# A minibinder against pseudouridine synthase

The binder covers a patch of pseudouridine synthase from an uncultured Pseudoteredinibacter species: a helix bearing lysine and arginine, flanked by loops with charged, aromatic and aliphatic side chains. All structures and binding effects here are computed predictions, not measurements.

Target sequence: MRLDRFLIHNANISSQECLALIKAARVHVSGRLAESVAQLLEEGDTVSLDGQPLQSKAFSYFVINKPAGVVSARADKTHSTVLDFIKAGNFVGELPEFEAVNIGKLQIVGRLDIDTTGLLLLTDDGEWNYRLTAPEHHCVKTYRVQLNSELADGLVEKFAKGFLLPGEQSITLPAKLKQVAPKEVLLSISEGRYHQIKRMFKASKNRVVGLHRESIADLDLIKDLSPGQFRFLSAEEVAKLG

Starting binder, with 68 residues in three helices: QEEEAAARLLRRFLGNDDPRVIRRFIRLFRRRLRRRGKRIPDNFEDMSDEDFDDFLDALDELEDLLDQ

Predicted structure:
Amino acid sequence: MRLDRFLIHNANISSQECLALIKAARVHVSGRLAESVAQLLEEGDTVSLDGQPLQSKAFSYFVINKPAGVVSARADKTHSTVLDFIKAGNFVGELPEFEAVNIGKLQIVGRLDIDTTGLLLLTDDGEWNYRLTAPEHHCVKTYRVQLNSELADGLVEKFAKGFLLPGEQSITLPAKLKQVAPKEVLLSISEGRYHQIKRMFKASKNRVVGLHRESIADLDLIKDLSPGQFRFLSAEEVAKLG
Amino acid sequence: QEEEAAARLLRRFLGNDDPRVIRRFIRLFRRRLRRRGKRIPDNFEDMSDEDFDDFLDALDELEDLLDQ
């Protein structure tokens, strides 16, 4: 971890403050004067500010059941945002643990369209966020999809083989499609092209009318989260995703 | 200009560069966007989620008209 990231997270300071503190010889790493903001901390390193050891605060990892009509952003002029729901009244779990979290540092992990509901993650761990969202990681996501029309014959095979979406340079990665009702399917994809699910069904002479993300990798949205409610991920869940 | 943006969008999604089809699409898409006070965006990725749904609806209507 870079020293500046450690200071920002654990001492609740800005990047400019990090530089100023290091230049003023106020920061030590394992008893040695800090050399730069970019200095890498090794496991077991200790950091002190003005002779006081900084405690390493744990990162926070949340799952929310995103409701419809809510944007995946920190702020929006017109619509409610997912961050508006990160408050005590929507929290499932031990309130003192939530109340210790710096909500201002939370990042949204990926995004869901405004009308898409379901599993969305939030964290202040930027490296974990990157590992989950990096395209080369091919993280599998499963959606429950409501359709305007019954699923046409042959689409299970077409989606499994992949096909060229209009305007793309490569075929879609293999996707698992399972019909669960006449106009309802489960779709698992391992990539996140621009509006990919809606485009895949449009290209297949259908229209998505409802979209709900049920899982990311091994994490399933537990039915004990109502729309707008959120909880911490367990350490096991964090480790399985990251 | 909106017309150039619409032409790029239509070529990308239907592979169609017939000027008559492009003009029909522009009318259909612009009409839907104007209900929300929006204009055809310059770039595909600049569409809001609602603009994208209007785009798909306009494409559906265009395809129905072309089938007649």

Each candidate is built from and compared with the parent sequence, the best design so far. Edited residues always belong to the binder, and the partners they touch belong to the target.

## Helix 3 and the loop before it

The first candidate is Phe13Leu/Asp49His/Asp53Met/Leu59Tyr. In the parent, Phe13 grazes Pro166 and Arg199, Asp49 and Asp53 form salt bridges with Arg111 and Lys198 respectively, and Leu59 rests on Lys202. The candidate ranks far worse. No reliable pose emerges, though giving up those salt bridges is a plausible cost.

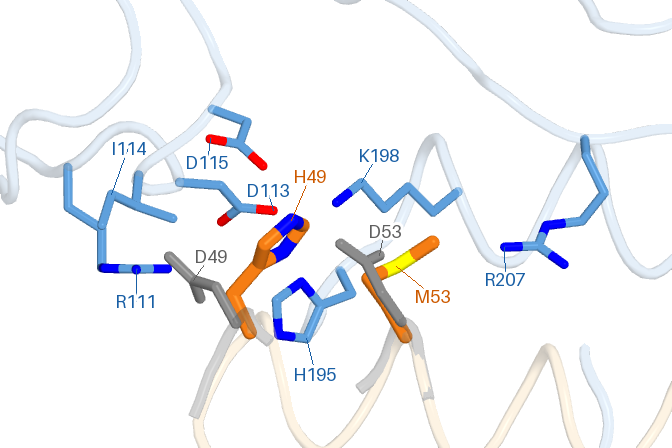
Asp49His/Asp53Met overlaid on the parent's pose near target Arg111, Asp115 and Lys198, with old side chains gray, new ones orange and target residues blue. Dashes in these pictures mark polar contacts in a single prediction; the text follows the consensus of the predictions, so the two can differ.

Phe13Tyr/Met47Arg/Glu50Met/Phe52Leu again alters Phe13, along with Met47, whose backbone hydrogen-bonds to Tyr194, Glu50, which hydrogen-bonds to His79, and Phe52, which lies against Tyr194, His195, Lys198 and Arg199. The modelled interaction gets weaker, and the binder's placement is uncertain. Leucine may fill the space of the Phe52 ring poorly.

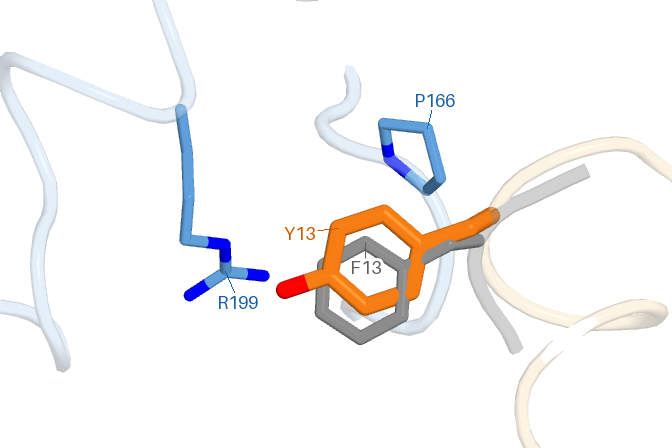
Phe13Tyr overlaid on the parent's pose, beside target Pro166 and Arg199.

Next comes Arg12Pro/Asp49Tyr/Leu59Val/Glu63Gln. Arg12 shares a backbone hydrogen bond with Gly167, Asp49 pairs with Arg111, Leu59 touches Lys202, and Glu63 forms a salt bridge with that lysine. The modelled interface deteriorates sharply, leaving no trustworthy pose. Proline could disrupt helix 1, and the acids facing target Arg111 and Lys202 are gone.

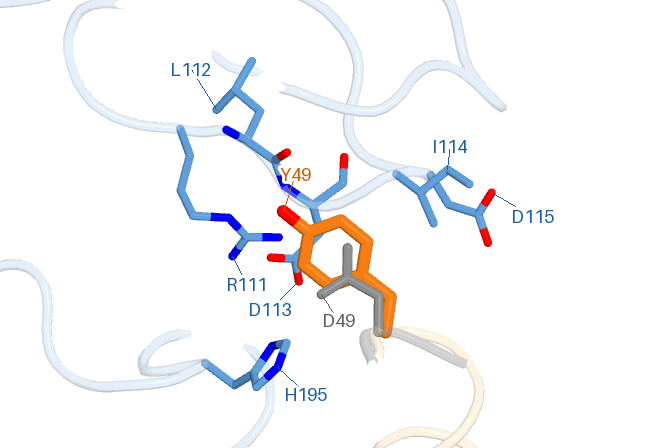
Asp49Tyr overlaid on the parent's pose, near target Arg111, Asp113 and Ile114.

In Phe44Leu/Glu45Asp/Glu50Arg/Asp60Ala, the outgoing Phe44 contacts Tyr194 and Arg199, Glu45 brushes Tyr194, Glu50 bonds to His79, and Asp60 bridges Lys202 and Arg207. The set is predicted to destabilize the complex greatly. No pose is dependable, but a less acidic helix 3 probably suits this basic surface poorly.

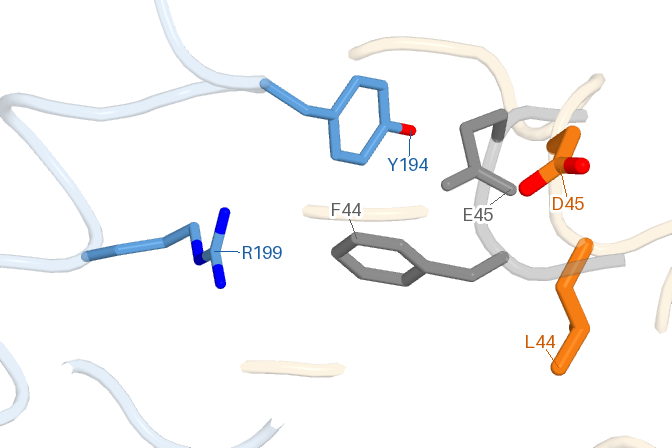
Phe44Leu/Glu45Asp overlaid on the parent's pose, beside target Tyr194 and Arg199.

Phe44Asn/Phe52Trp/Leu56Lys replaces both phenylalanines that lean on Tyr194, plus the leucine lying against Lys202 and Arg207. This candidate ranks much worse and cannot be placed with confidence. Tryptophan may be too bulky, and the new lysine may repel its basic neighbours on the target.

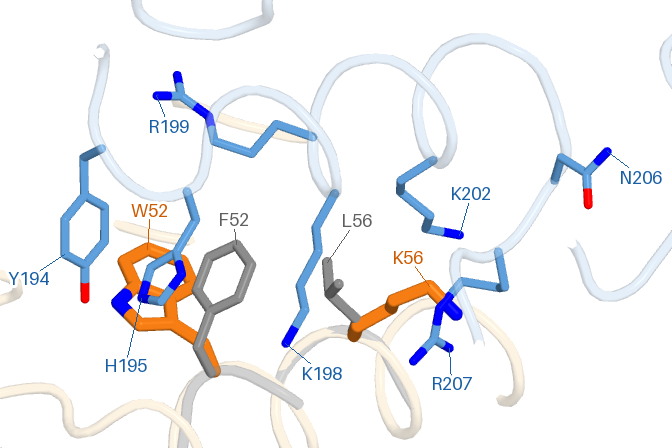
Phe52Trp/Leu56Lys overlaid on the parent's pose, among target Tyr194, Lys198, Lys202 and Arg207.

## Around target Asp115 and Lys198

Leu14Phe/Asp53Asn/Asp67Ala changes Leu14 and Asp67, which have no persistent partners, and Asp53, which pairs with Lys198 but also sits near the negative Asp115. The modelled interaction gets much stronger, and this becomes the parent sequence. Asn53 hydrogen-bonds to both Asp115 and Lys198, Phe14 lightly touches Pro166, and Ala67 stays clear of the target. Binder Met47 loses its bond to Tyr194. A neutral amide plausibly removes repulsion while keeping a link to the lysine, although no edit is tested alone.

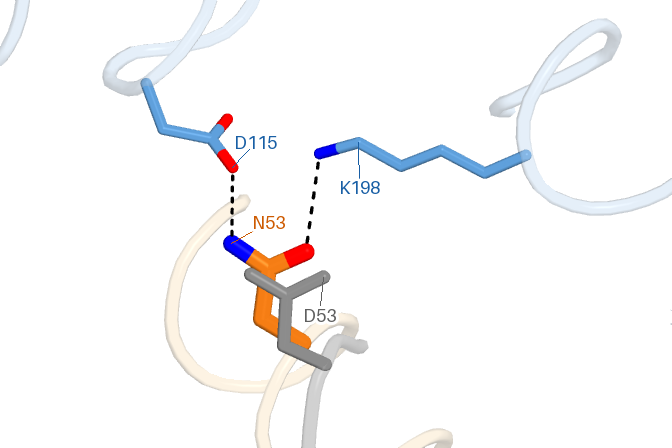
Asp53Asn with target Asp115 and Lys198.

The next edits are Asp49Trp/Leu59Ala/Glu63Gln. Asp49 pairs with Arg111, nestles against Asp113, Ile114 and His195, and hydrogen-bonds to the Ile114 backbone, while Leu59 and Glu63 meet Lys202. A large deterioration of the modelled interface follows. The binder shifts: Trp49 lies on Asp115 and Lys198, Ala59 and Gln63 disengage, and binder Asp57 picks up Lys202. The large ring probably cannot fit where the short acid sat.

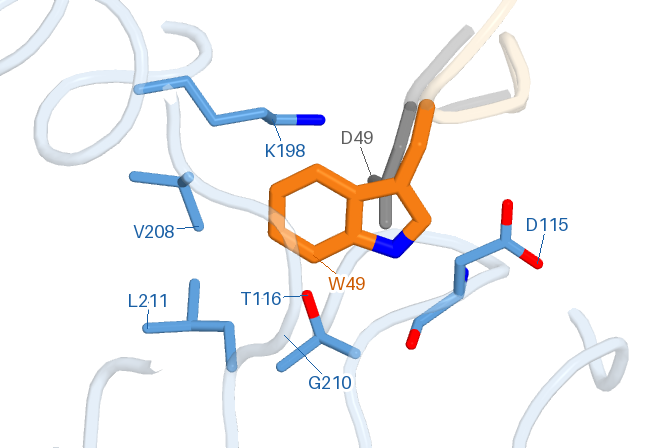
Asp49Trp near target Asp115 and Lys198, with the old binder overlaid on the new pose.

Phe13Tyr/Phe14Val/Asn53Asp/Glu63Gln affects Phe13's packing on Arg199, Phe14's light contact with Pro166, Asn53's hydrogen bonds and Glu63's salt bridge to Lys202. It ranks far below the parent and yields no reliable pose. Renewed repulsion from target Asp115 would fit, but the other edits may contribute.

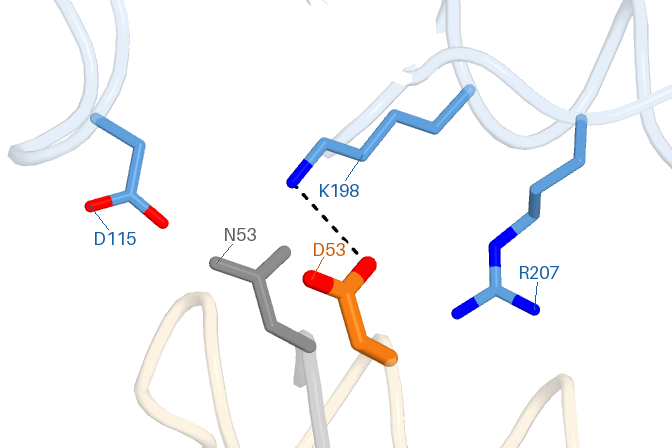
Asn53Asp near target Asp115, Lys198 and Arg207.

## Target Lys202 and the Gly167 loop

Val21Ile/Ile26Arg/Arg34Ala/Leu59Glu combines helix 2 positions that make no lasting target contact with Leu59, which rests on Lys202. The edits are predicted to stabilize the complex, and all are carried into the new parent sequence. Glu59 keeps the packing and adds a salt bridge to Lys202, while binder Asp49 loses touch with His195. Glutamate likely suits both the lysine's hydrocarbon stem and its charged tip. The helix 2 residues remain off the interface, but indirect effects are possible.

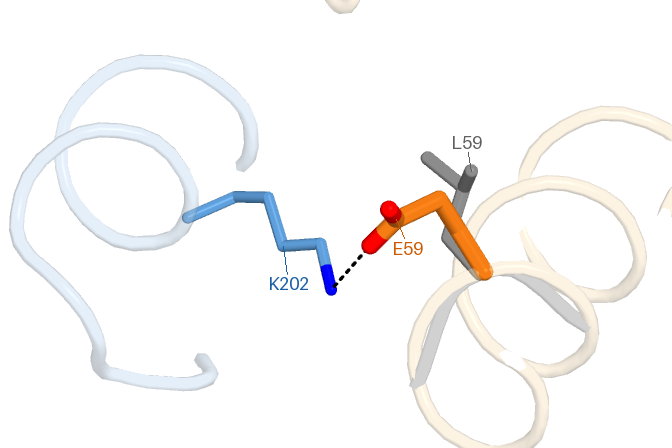
Leu59Glu beside target Lys202.

Arg12 now forms a salt bridge with Glu168, despite lying near the positive Arg199. Arg12Glu/Phe29Tyr/Asp42Leu reverses its charge and changes two residues without stable partners. The modelled interaction gets far weaker. Glu12 makes only a backbone hydrogen bond to Gly167, Tyr29 and Leu42 stay unengaged, and binder Phe44 loses its bond to Tyr194. The lost pairing with Glu168 may outweigh any relief near Arg199.

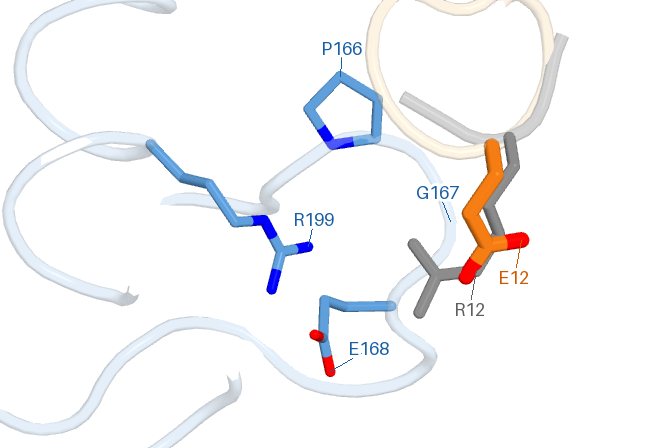
Arg12Glu with target Gly167, Glu168 and Arg199.

Phe44Ile/Glu59Gln/Asp60Gln/Glu63Asp edits the phenylalanine on Tyr194 and the acids around Lys202, of which Asp60 also pairs with Arg207. The modelled interface deteriorates markedly. Ile44 still touches Tyr194 but lacks the backbone bond, and Asp63 keeps its salt bridge. Gln59 merely packs on Lys202 and Gln60 hydrogen-bonds to it, which suggests that amides are poor substitutes for charge here.

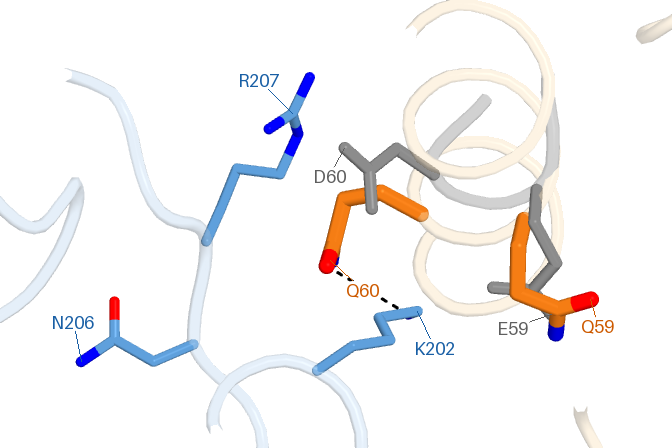
Glu59Gln/Asp60Gln near target Lys202 and Arg207.

## Around target Tyr194

In Ile22Thr/Phe44Pro/Ala67Asp, only Phe44 starts with a steady partner, Tyr194, which it engages through packing and a backbone hydrogen bond. The candidate ranks about the same, and the parent is retained. Pro44 only grazes Tyr194, and Thr22 and Asp67 make no lasting contact. Binder Met47 and Leu56 gain backbone bonds to Tyr194 and Arg207 respectively, which may compensate. The ring at position 44 thus seems replaceable.

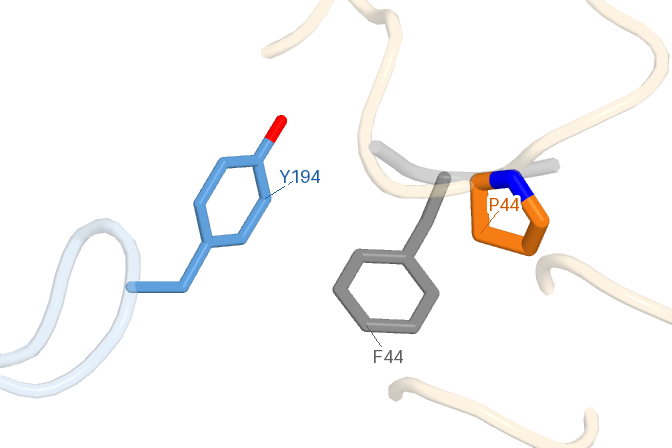
Phe44Pro beside target Tyr194.

Phe14Leu/Phe44Ile/Met47Phe swaps out Phe14, which by now lies against Lys202, together with Phe44 and Met47, which touch Tyr194 firmly and faintly. The predicted result is a strongly destabilized complex. Leu14 leaves the target, Ile44 packs without the backbone bond, and Phe47 hardly reaches Tyr194. Binder Arg12 and Glu59 also lose their salt bridges. Since position 44 can tolerate proline, the loss of Phe14 is a reasonable suspect, though not an isolated one.

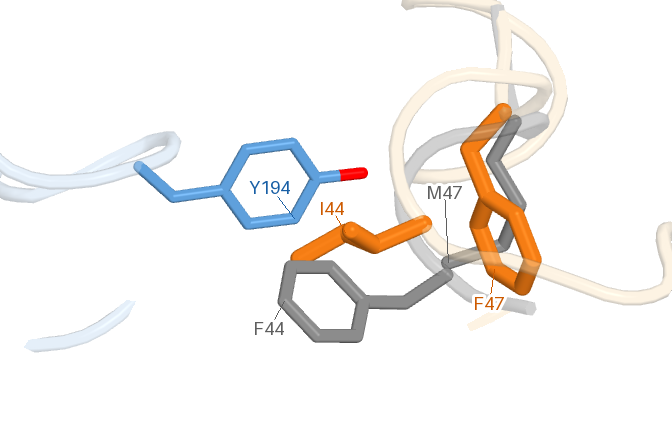
Phe44Ile/Met47Phe beside target Tyr194.

## Helix 3 from target Arg111 to Arg207

Asp49Glu/Leu56Phe/Asp57Glu/Glu63Asp preserves every charge. Asp49 engages Arg111 and the Ile114 backbone, Leu56 and Asp57 meet Arg207, and Glu63 pairs with Lys202. The candidate ranks far worse. Glu49 keeps its salt bridge but loses the backbone bond, Phe56 moves onto His195 and Arg199, and Glu57 disengages. Asp63 holds Lys202, and binder Asp64 picks up Arg207. Side-chain length and shape appear to matter alongside charge.

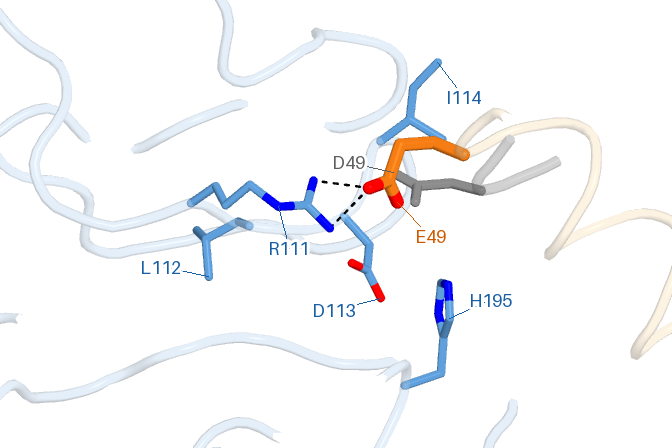
Asp49Glu with target Arg111, Asp113 and Ile114.

Asn53Gln/Glu59Trp/Glu63Trp lengthens the amide bonded to Asp115 and Lys198 and replaces the glutamates paired with Lys202. The modelled interaction gets much weaker, with no credible pose. Bulky neutral rings probably cannot stand in for the salt bridges, and the effect of glutamine cannot be separated from theirs.

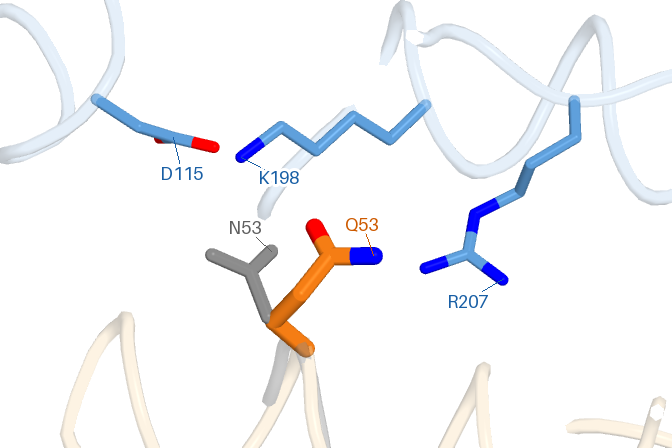
Asn53Gln overlaid on the parent's pose, near target Asp115, Lys198 and Arg207.

## What this surface wants from a binder

The best design carries Leu14Phe/Val21Ile/Ile26Arg/Arg34Ala/Asp53Asn/Leu59Glu/Asp67Ala. It ranks far better than the start, and its interface is predicted with confidence.

Final sequence: QEEEAAARLLRRFFGNDDPRIIRRFRRLFRRRLARRGKRIPDNFEDMSDEDFNDFLDAEDELEDLLAQ

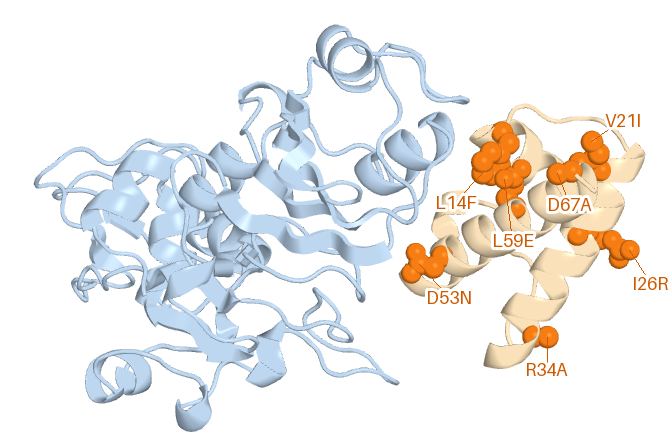
The final complex, with the target pale blue, the binder pale orange and side chains that differ from the start as orange spheres.

The predictions favor an acidic helix 3. Binder Asp57, Glu59, Asp60 and Glu63 surround target Lys202 and Arg207, Glu50 reaches target His79, and the short Asp49 fits between target Arg111 and the Ile114 backbone. Position 53 is the exception, where neutral asparagine appears to suit the opposite charges of target Asp115 and Lys198. On helix 1, Arg12 supplies a positive partner for target Glu168.

The favored packing comes from binder Phe13 and Phe52 on target Tyr194 and Arg199, Phe14 on Lys202, and Leu56 on Arg207. Position 44 looks more permissive, perhaps provided that its loop keeps a backbone bond to Tyr194.

Because edits always come in groups, these preferences are inferences. The models argue against larger side chains at binder position 49, an acid at 12 or 53, lysine or phenylalanine at 56, and neutralizing the acids that face target Lys202 and Arg207.